Interviewer: The target is an Imm1 family immunity protein from Xanthomonas, and the binder is an antibody Fv. What chemical problem does this site pose, given these starting sequences?

Target: MQGNMIKAIEEVRQGAFAKSFDFDVESLDQCLDAVRRMNGGDRTLISFSVDGLSIMVGGGDGQYVVTMESDELIVNVVNSSASGDEFVEITVGGQACEYPDIYVVGLDQVEAALRHRIFNEEGQDVEYEVIPK

Starting binder, heavy and light chains: VH: DVQLQESGPSLVKPSQTLSLTCSVTGDSKSRVYQSWIRKFPGNRLEYMGYVRGSKRPFYNPSLKSRISITRDTSKNQYYLDLNSVTTEDTATYYCANINSGYWGQGTLVTVSA VL: DIVLTQSPATLSVTPGNSVSLSCRASQSIADFLHWYQQKSHESPRLLIKYAFLLESGIPSRFSGSGSGTDFTLSINSVETEDFGMYFCQQSYYQLYTFGGGTKLEIK

Modelled complex:
């Protein structure tokens, strides 16, 4: 069994205040359990960190935005099924913002990105956009 | 599955505008990063540019004064206009959703007097 | 512009043997390197995304590896249907670029 220790930081809000909870995860299932707690309301931000890669998941309740960052680049997960013509309101870290629909993904796409970037699994149907630093 | 089909003239005279249409059928969700790519004689591939949703298109700087890529979402069509062509623009032109790996069959355009 | 240099330009192989094709980038592109196959009179066919992700429907004898500047496409036990051109393409920088190609031919 590969013992990759992934550091997770989950934010929970009470009104204007936020608390962060740091914990370790060892498997994809543990990552997804944390993502499934996201509800688009008081749980709208979680990050995973491993080997200099940071993956931020915002939103919840079936609508997510996923941004990945390393020292060299910033990467967004792209919804290849989106029309590209619409905006979706997503709350991230307690702030509701309009996001282009091409960046709004479902849980299956969050899972595929995590499998690809953290667990190095083949066969993932993923699409990314590099944001120049 | 997504299907892309290029259409337009196969012969264009020098100094004229090359105009091509890409028609997309099937899964309409594959409209992100609608690209044009061309393949020269000798197998060299050149990325020409893309349009992505409602955002401004991106153009290869080597073509920037001559190229226009536009879309008509109601028809699910994408257009390439390349102005002031020369014989060096003779190539097979492809439209593609390049990030998803869907390519049209390509159309050969010859620029000749 | 990011230059992708493919080697060898031509690779002659007997079916059943294994081969490796090289793609070298002029600057680091992390793992934003993709591999295409193009047979005569056909459109490019995406084989591998992001250095090693095998596309659906592509035979498992194809694999990719590499990161940064040096990338390899491997074909284990080449079949007659594999002959044709192979291109690498990068998506790290906004201007996507392609390699010059490797022709895989029989013997």
């Amino acid at each position: 069994m590969q013992g990759n220790m992934i550091k997770a930081i989950e934010e929970v809000r009470q009104g204007a205040f936020a608390k962060s909870f740091d914990f370790d995860v060892e498997s994809l299932d543990q990552c997804l359990d944390a993502v499934r707690r996201m509800n688009g309301g008081d749980r709208t931000l979680i990050s995973f960190s491993v080997d200099g890669l940071s993956i931020m998941v915002g939103g919840g309740d079936g609508q997510y935005v996923v941004t990945m960052e390393s020292d060299e680049l910033i990467v967004n997960v792209v919804n290849s099924s989106a029309s590209g013509d619409e905006f979706v309101e997503i709350t991230v870290g307690g702030q509701a913002c309009e996001y282009p629909d091409i960046y709004v993904v479902g849980l299956d796409q969050v899972e595929a990105a995590l499998r690809h970037r953290i667990f190095n699994e083949e066969g993932q149907d993923v699409e990314y956009e590099v944001i120049p630093k | 599955d997504v299907q892309l089909q290029e259409s337009g003239p196969s012969l264009v005279k020098p100094s004229q505008t090359l105009s091509l249409t890409c028609s997309v059928t099937g899964d309409s969700k594959s409209r992100v990063y609608q690209s044009w790519i061309r393949k020269f004689p000798g197998n060299r591939l050149e990325y020409m540019g893309y349009v992505r949703g409602s955002k401004r298109p991106f153009y290869n700087p080597s073509l920037k004064s001559r190229i226009s890529i536009t879309r008509d979402t109601s028809k699910n069509q994408y257009y390439l206009d390349l102005n002031s062509v020369t014989t060096e623009d003779t190539a097979t032109y492809y439209c593609a959703n390049i990030n998803s790996g869907y390519w049209g069959q390509g159309t050969l355009v010859t620029v000749s007097a | 512009d990011i230059v992708l240099t493919q080697s060898p330009a031509t690779l002659s192989v007997t079916p059943g043997n294994s081969v490796s094709l090289s793609c070298r980038a002029s600057q680091s592109i992390a793992d934003f390197l993709h591999w295409y196959q193009q047979k005569s009179h056909e459109s490019p066919r995406l084989l591998i995304k992001y250095a090693f992700l095998l596309e659906s429907g592509i035979p498992s004898r194809f694999s990719g590896s590499g990161s940064g500047t040096d990338f390899t496409l491997s074909i284990n036990s080449v079949e007659t249907e594999d002959f044709g051109m192979y291109f690498c393409q990068q998506s790290y920088y906004q201007l996507y670029t392609f390699g010059g190609g490797t022709k895989l031919e029989i013997k």

Designer: The site is greasy in the middle and charged around the edge. Target residues L73, V75, Y128, V130 and P132 form a nonpolar strand surface, with I102 on a nearby helix. Around them lie acidic D85, E122, D125, E127 and E129, and basic R117. A binder must bury nonpolar side chains while giving each charge a suitable partner. At the start, the light chain covers most of the strand, and the heavy chain reaches I102 and the loop from S80 to D85. Numbering runs sequentially along each chain. Structures and binding effects here are all computed; none has been measured.

Interviewer: Start with the light chain's second loop, CDR-L2. What does Y to S at position 50 do?

Designer: Predicted binding is greatly reduced, so the starting design remains the incumbent. Light-chain Y50 lies against the target's H116, V126 and Y128, and its side chain hydrogen-bonds to the backbone of Y128. The model gives no reliable placement for S50, so its new contacts can't be read. A likely reason is size: serine is too small to replace the aromatic surface.

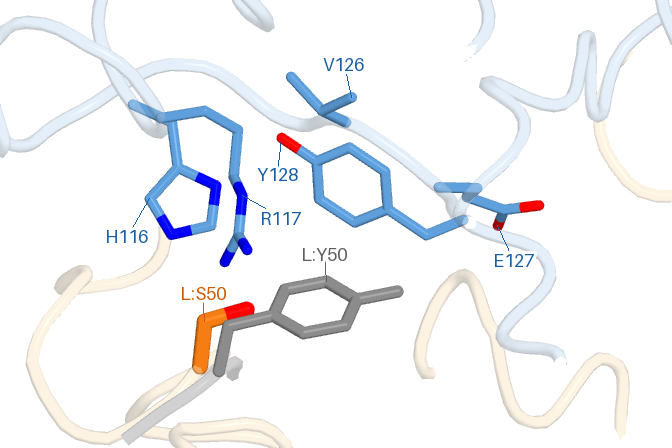
Light-chain Y50S, with the old side chain in gray, the new one in orange and target residues including H116, V126 and Y128 in blue. The close-ups each come from a single predicted structure, whose polar contacts are dashed; the text goes by what most predictions agree on, which may be fewer bonds.

Interviewer: In the same loop, how does L to Q at light-chain position 53 fare?

Designer: It is predicted to be severely damaging, and the incumbent stands. L53 makes nonpolar contact with the target's H116 and E122. Glutamine is similar in length but polar, which probably costs it some of that contact. The mutant's pose is too uncertain to show what Q53 does instead.

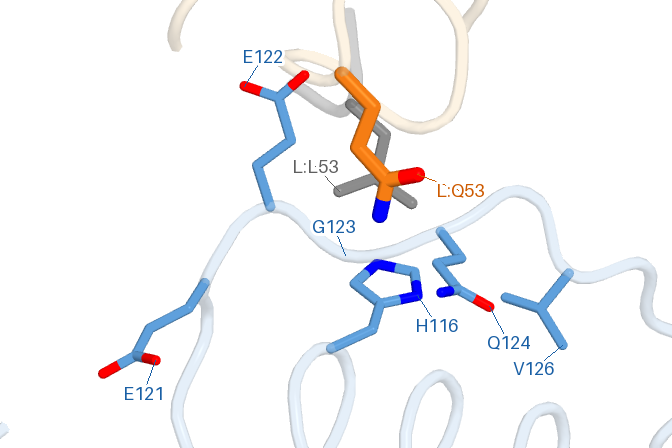
Light-chain L53Q, near target residues H116 and E122.

Interviewer: Now three light-chain mutations together: D to N at position 31, Y to R at position 50 and S to G at position 91.

Designer: Computed binding goes down sharply, and none of the three is kept. In the incumbent, D31 in CDR-L1 forms a salt bridge with the target's R117, Y50 makes the contacts already described, and S91 in CDR-L3 only grazes V130. Asparagine has no charge to offer R117, which may contribute. The mutant has no dependable pose, and the loss can't be divided among the three.

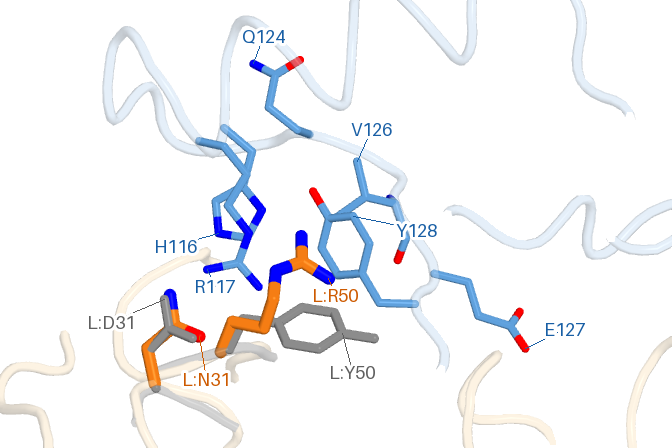
Light-chain D31N and Y50R, laid onto the earlier design's pose, near target residues H116, R117 and Y128.

Interviewer: Over to the heavy chain's third loop, CDR-H3. What about N to Q at position 99?

Designer: Predicted binding is reduced, though less drastically than in the mutants so far, and N99 stays. It touches the target's E127 and hydrogen-bonds to it. Glutamine keeps the same amide group on a longer side chain, so the extra length may be what fits poorly. That is tentative, because the model can't place Q99 with confidence.

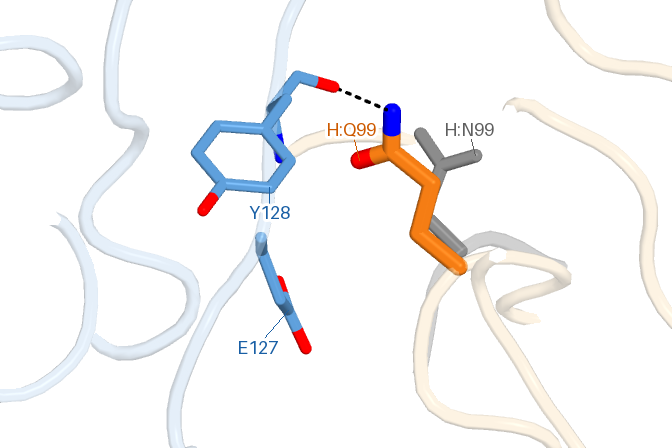
Heavy-chain N99Q, near target residues E127 and Y128.

Interviewer: The next mutant combines S to T at heavy-chain position 54 with two light-chain mutations, Y to D at position 50 and F to M at position 52.

Designer: The combination is predicted to be highly damaging, and the incumbent is unchanged. Heavy-chain S54, in CDR-H2, hydrogen-bonds to G84 of the target, while light-chain F52 lies against H116 and N120. At position 50, aspartate loses the tyrosine's aromatic surface and puts a negative charge in a region rich in acids, a plausible part of the problem. With no trustworthy pose, the shares of T54 and M52 remain unknown.

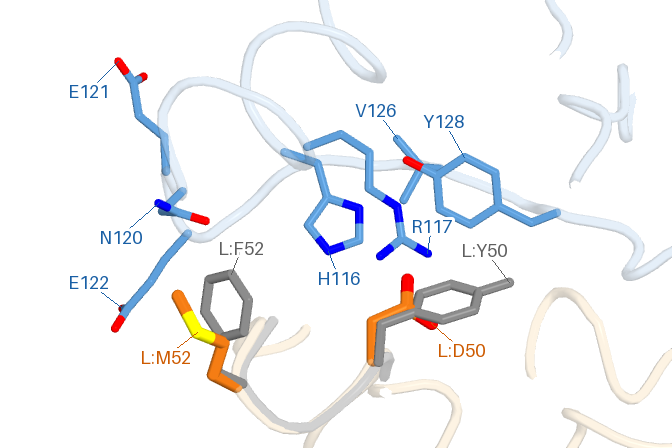
Light-chain Y50D and F52M, laid onto the earlier design's pose, near target residues H116, N120 and Y128.

Interviewer: What happens with Y to H at light-chain position 93, in CDR-L3?

Designer: Predicted binding is improved, and H93 joins the incumbent. The contacts don't explain why: neither Y93 nor H93 has a lasting contact with the target in these models. The gain is best taken as a prediction without a visible cause.

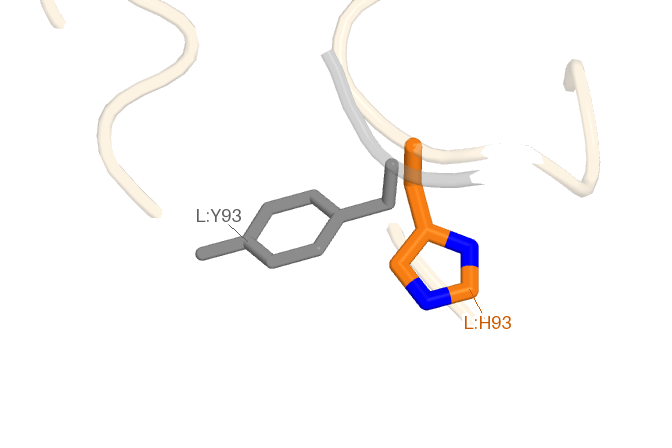
Light-chain Y93H, with no target residue close enough to be drawn.

Interviewer: With H93 in place, what does V to A at heavy-chain position 32 do?

Designer: It is predicted to be advantageous, and A32 is carried forward. V32, in CDR-H1, rests against the target's I102. A32 gives up that nonpolar contact, but its backbone now hydrogen-bonds with the backbone of A82. The smaller side chain may let the loop settle closer to the target there.

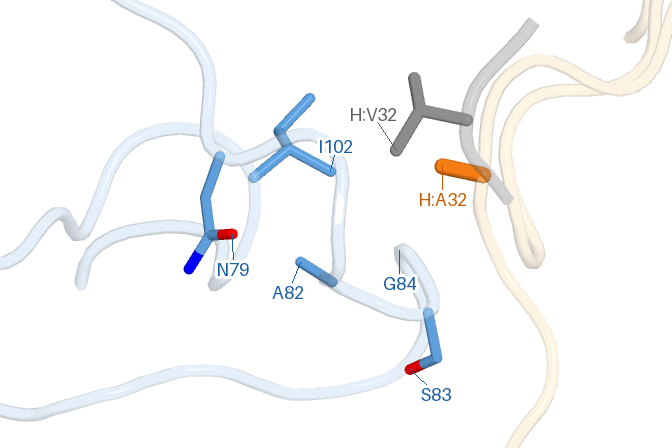
Heavy-chain V32A, near target residues A82 and I102.

Interviewer: Next, A to E at light-chain position 30, in CDR-L1.

Designer: Computed binding goes up, and E30 enters the incumbent. A30 has no steady contact with the target, whereas E30 forms a salt bridge with R117 and lies along L73. Opposite charges offer a simple reason for the gain. Neighboring D31 also picks up a hydrogen bond to H116, while light-chain Y92 loses its contact with P132.

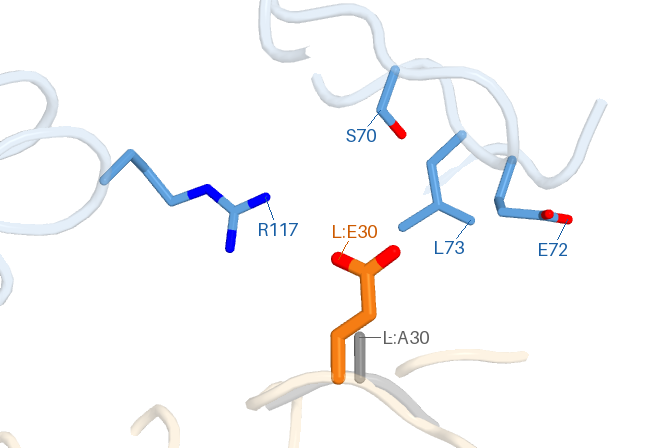
Light-chain A30E, near target residues L73 and R117.

Interviewer: Three light-chain mutations again: F to Y at position 32, S to R at position 91 and Y to R at position 92.

Designer: Predicted binding falls a long way, and the incumbent holds. F32 in CDR-L1 covers the target's L73, V75, R117 and V130; S91 grazes V130; Y92 touches L73. Two added arginines bring positive charge and bulk to a largely nonpolar area, which may be poorly tolerated. No reliable pose is available, and the mutant can't show whether Y32 alone would do harm.

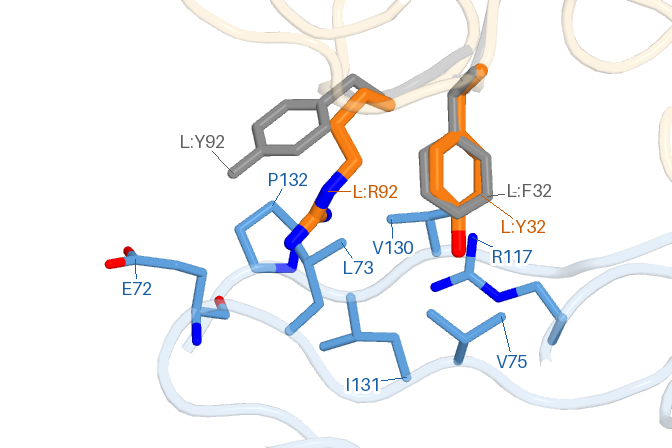
Light-chain F32Y and Y92R, laid onto the earlier design's pose, near target residues L73, V75, R117 and V130.

Interviewer: The incumbent has A32 in the heavy chain. What about A to V at that position, now that light-chain E30 is present?

Designer: Predicted binding is reduced, so A32 remains. V32 regains contact with I102 but loses the backbone hydrogen bond with A82. Elsewhere, heavy-chain R31 loses a hydrogen bond to S80 while S30 gains one, and light-chain E30 no longer touches L73 while H93 reaches P132. In both backgrounds alanine is the favored residue, which suggests that contact with I102 doesn't repay the bulk of valine.

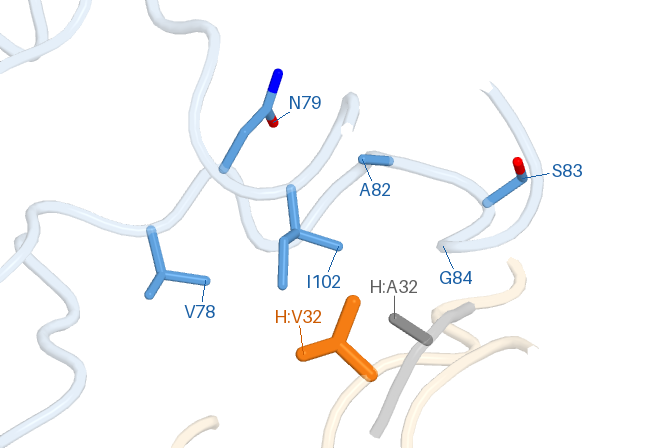
Heavy-chain A32V, near target residues A82 and I102.

Interviewer: Back in CDR-L3, how does Y to V at light-chain position 92 do?

Designer: This one is predicted to be advantageous, and V92 becomes part of the incumbent. Y92 lies against the target's L73; V92 contacts V130 and P132 instead. A compact, nonpolar side chain plausibly suits those two neighbors. The model also shows E30 gaining a hydrogen bond to S70, and Y50 touching E127.

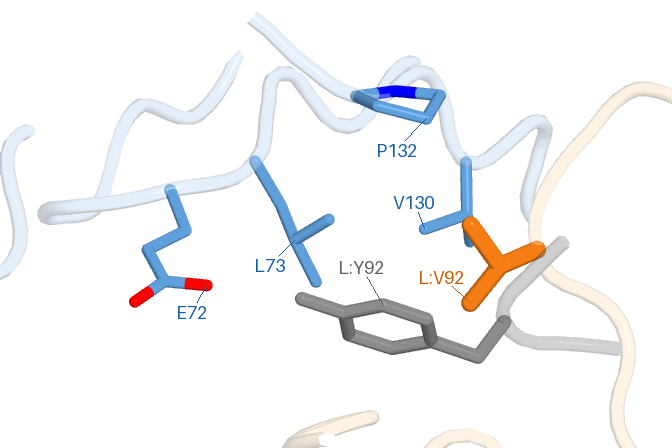
Light-chain Y92V, near target residues L73, V130 and P132.

Interviewer: And F to Q at light-chain position 32?

Designer: Computed binding drops heavily, and F32 stays. It touches L73, V75, R117, Y128 and V130, while Q32 keeps only V130. Replacing an aromatic side chain with a polar one probably forfeits much of the nonpolar burial. Light-chain K49 also loses its hydrogen bond to the backbone of V126, and the heavy chain's CDR-H1 trades some hydrogen bonds for others.

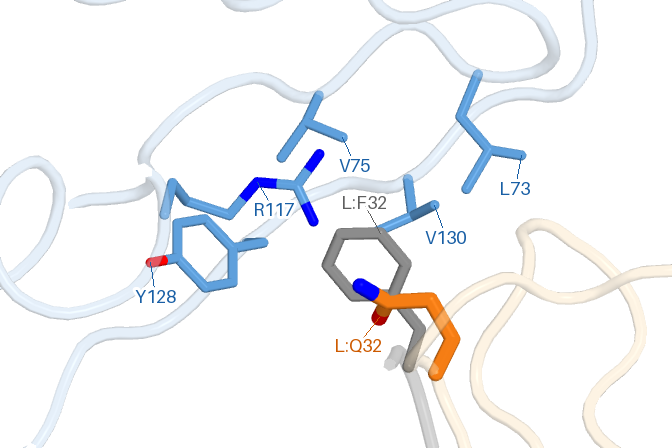
Light-chain F32Q, near target residues L73, V75, R117, Y128 and V130.

Interviewer: What does E to D at light-chain position 55 do, at the edge of CDR-L2?

Designer: Predicted binding is essentially unchanged, and the incumbent keeps E55. That glutamate sits near the target's D125, which carries the same charge. The shorter D55 has no steady contact with the target. Easing a repulsion might be expected to help, but no clear benefit is predicted.

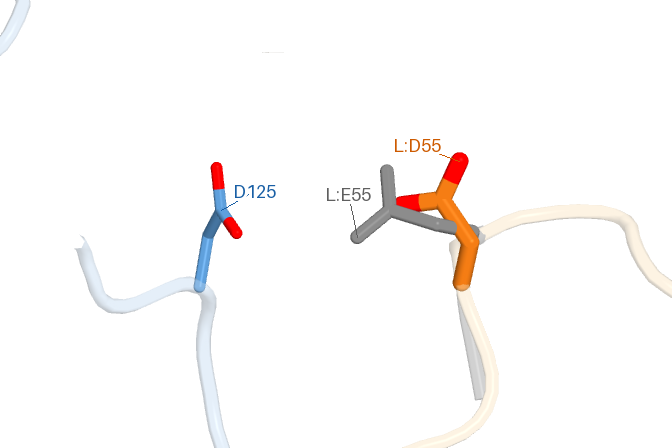
Light-chain E55D, near target residue D125.

Interviewer: Now K to G at light-chain position 49, a framework residue beside CDR-L2.

Designer: The mutation is predicted to be damaging, and K49 is retained. Its side chain forms a salt bridge with D125 and hydrogen-bonds to the backbone of V126. G49 has no side chain to do either. Y50 takes up a hydrogen bond to the V126 backbone, but that evidently doesn't compensate in the prediction. Heavy-chain R31 and A32 also lose hydrogen bonds to S80 and A82.

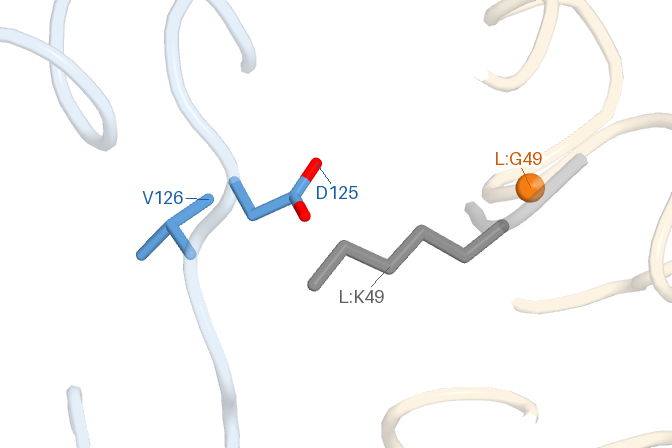
Light-chain K49G, near target residues D125 and V126.

Interviewer: The last mutant has S to G at heavy-chain position 30, with L to K at position 54 and S to A at position 91 in the light chain.

Designer: Predicted binding is improved, and all three mutations are carried forward together. G30 brushes the same target residues as S30 did, namely S81, A82 and S83, and A91 still only grazes V130. At position 54, the backbone of K54 hydrogen-bonds to E122, and lysine's positive charge may also suit that acidic residue. In the heavy chain, Y33 now touches I102 and S54 hydrogen-bonds to D85, while R71 gives up its salt bridge with D85. No single mutation can be credited.

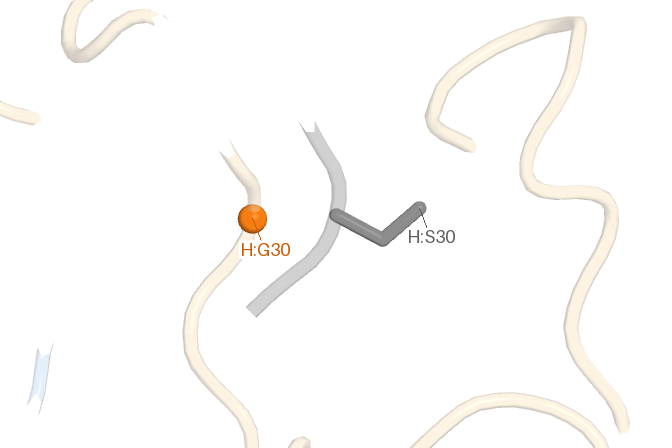
Heavy-chain S30G, with no target residue close enough to be drawn.

Interviewer: So which design finishes as the overall best?

Designer: This last mutant does, with predicted binding far better than the starting design's. It carries G30 and A32 in the heavy chain, and E30, K54, A91, V92 and H93 in the light chain.

Final binder, heavy and light chains: VH: DVQLQESGPSLVKPSQTLSLTCSVTGDSKGRAYQSWIRKFPGNRLEYMGYVRGSKRPFYNPSLKSRISITRDTSKNQYYLDLNSVTTEDTATYYCANINSGYWGQGTLVTVSA VL: DIVLTQSPATLSVTPGNSVSLSCRASQSIEDFLHWYQQKSHESPRLLIKYAFLKESGIPSRFSGSGSGTDFTLSINSVETEDFGMYFCQQAVHQLYTFGGGTKLEIK

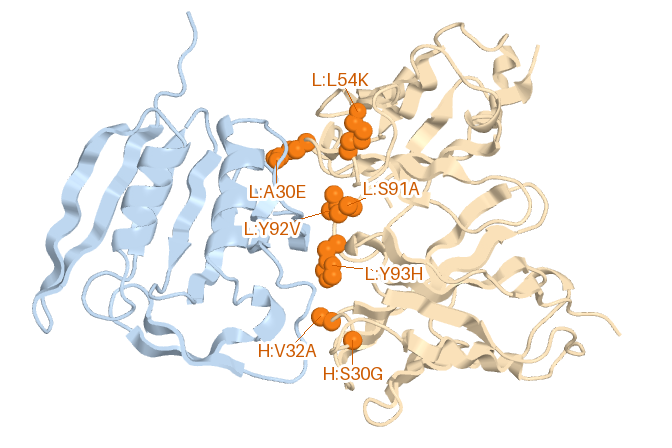
The whole final complex, with the target in pale blue, the binder in pale orange and the side chains that differ from the start as orange spheres.

Interviewer: What does this target want from a binder?

Designer: The predictions favor a light chain that covers the nonpolar strand and answers the charges around it. Position 32 needs a large aromatic such as F; Q is costly, and Y is tested only alongside two arginines. Position 50 favors Y. S alone is very damaging there, and R and D appear only in failing combinations. Position 53 wants nonpolar L rather than Q, and position 92 prefers compact V to Y.

For the charges, E at light-chain position 30 suits R117, and K at position 49 suits D125. D31 also pairs with R117, though its replacement is never tested alone. Position 55 accepts either acid. K54 looks promising near E122, but its effect is not isolated.

In the heavy chain, position 32 favors small A over V, and position 99 favors N over the longer Q. H93 in the light chain is favored too, for reasons the contacts leave open. What to avoid, on these predictions, is shrinking or making polar the side chains that cover the strand, or removing the charge that pairs with D125.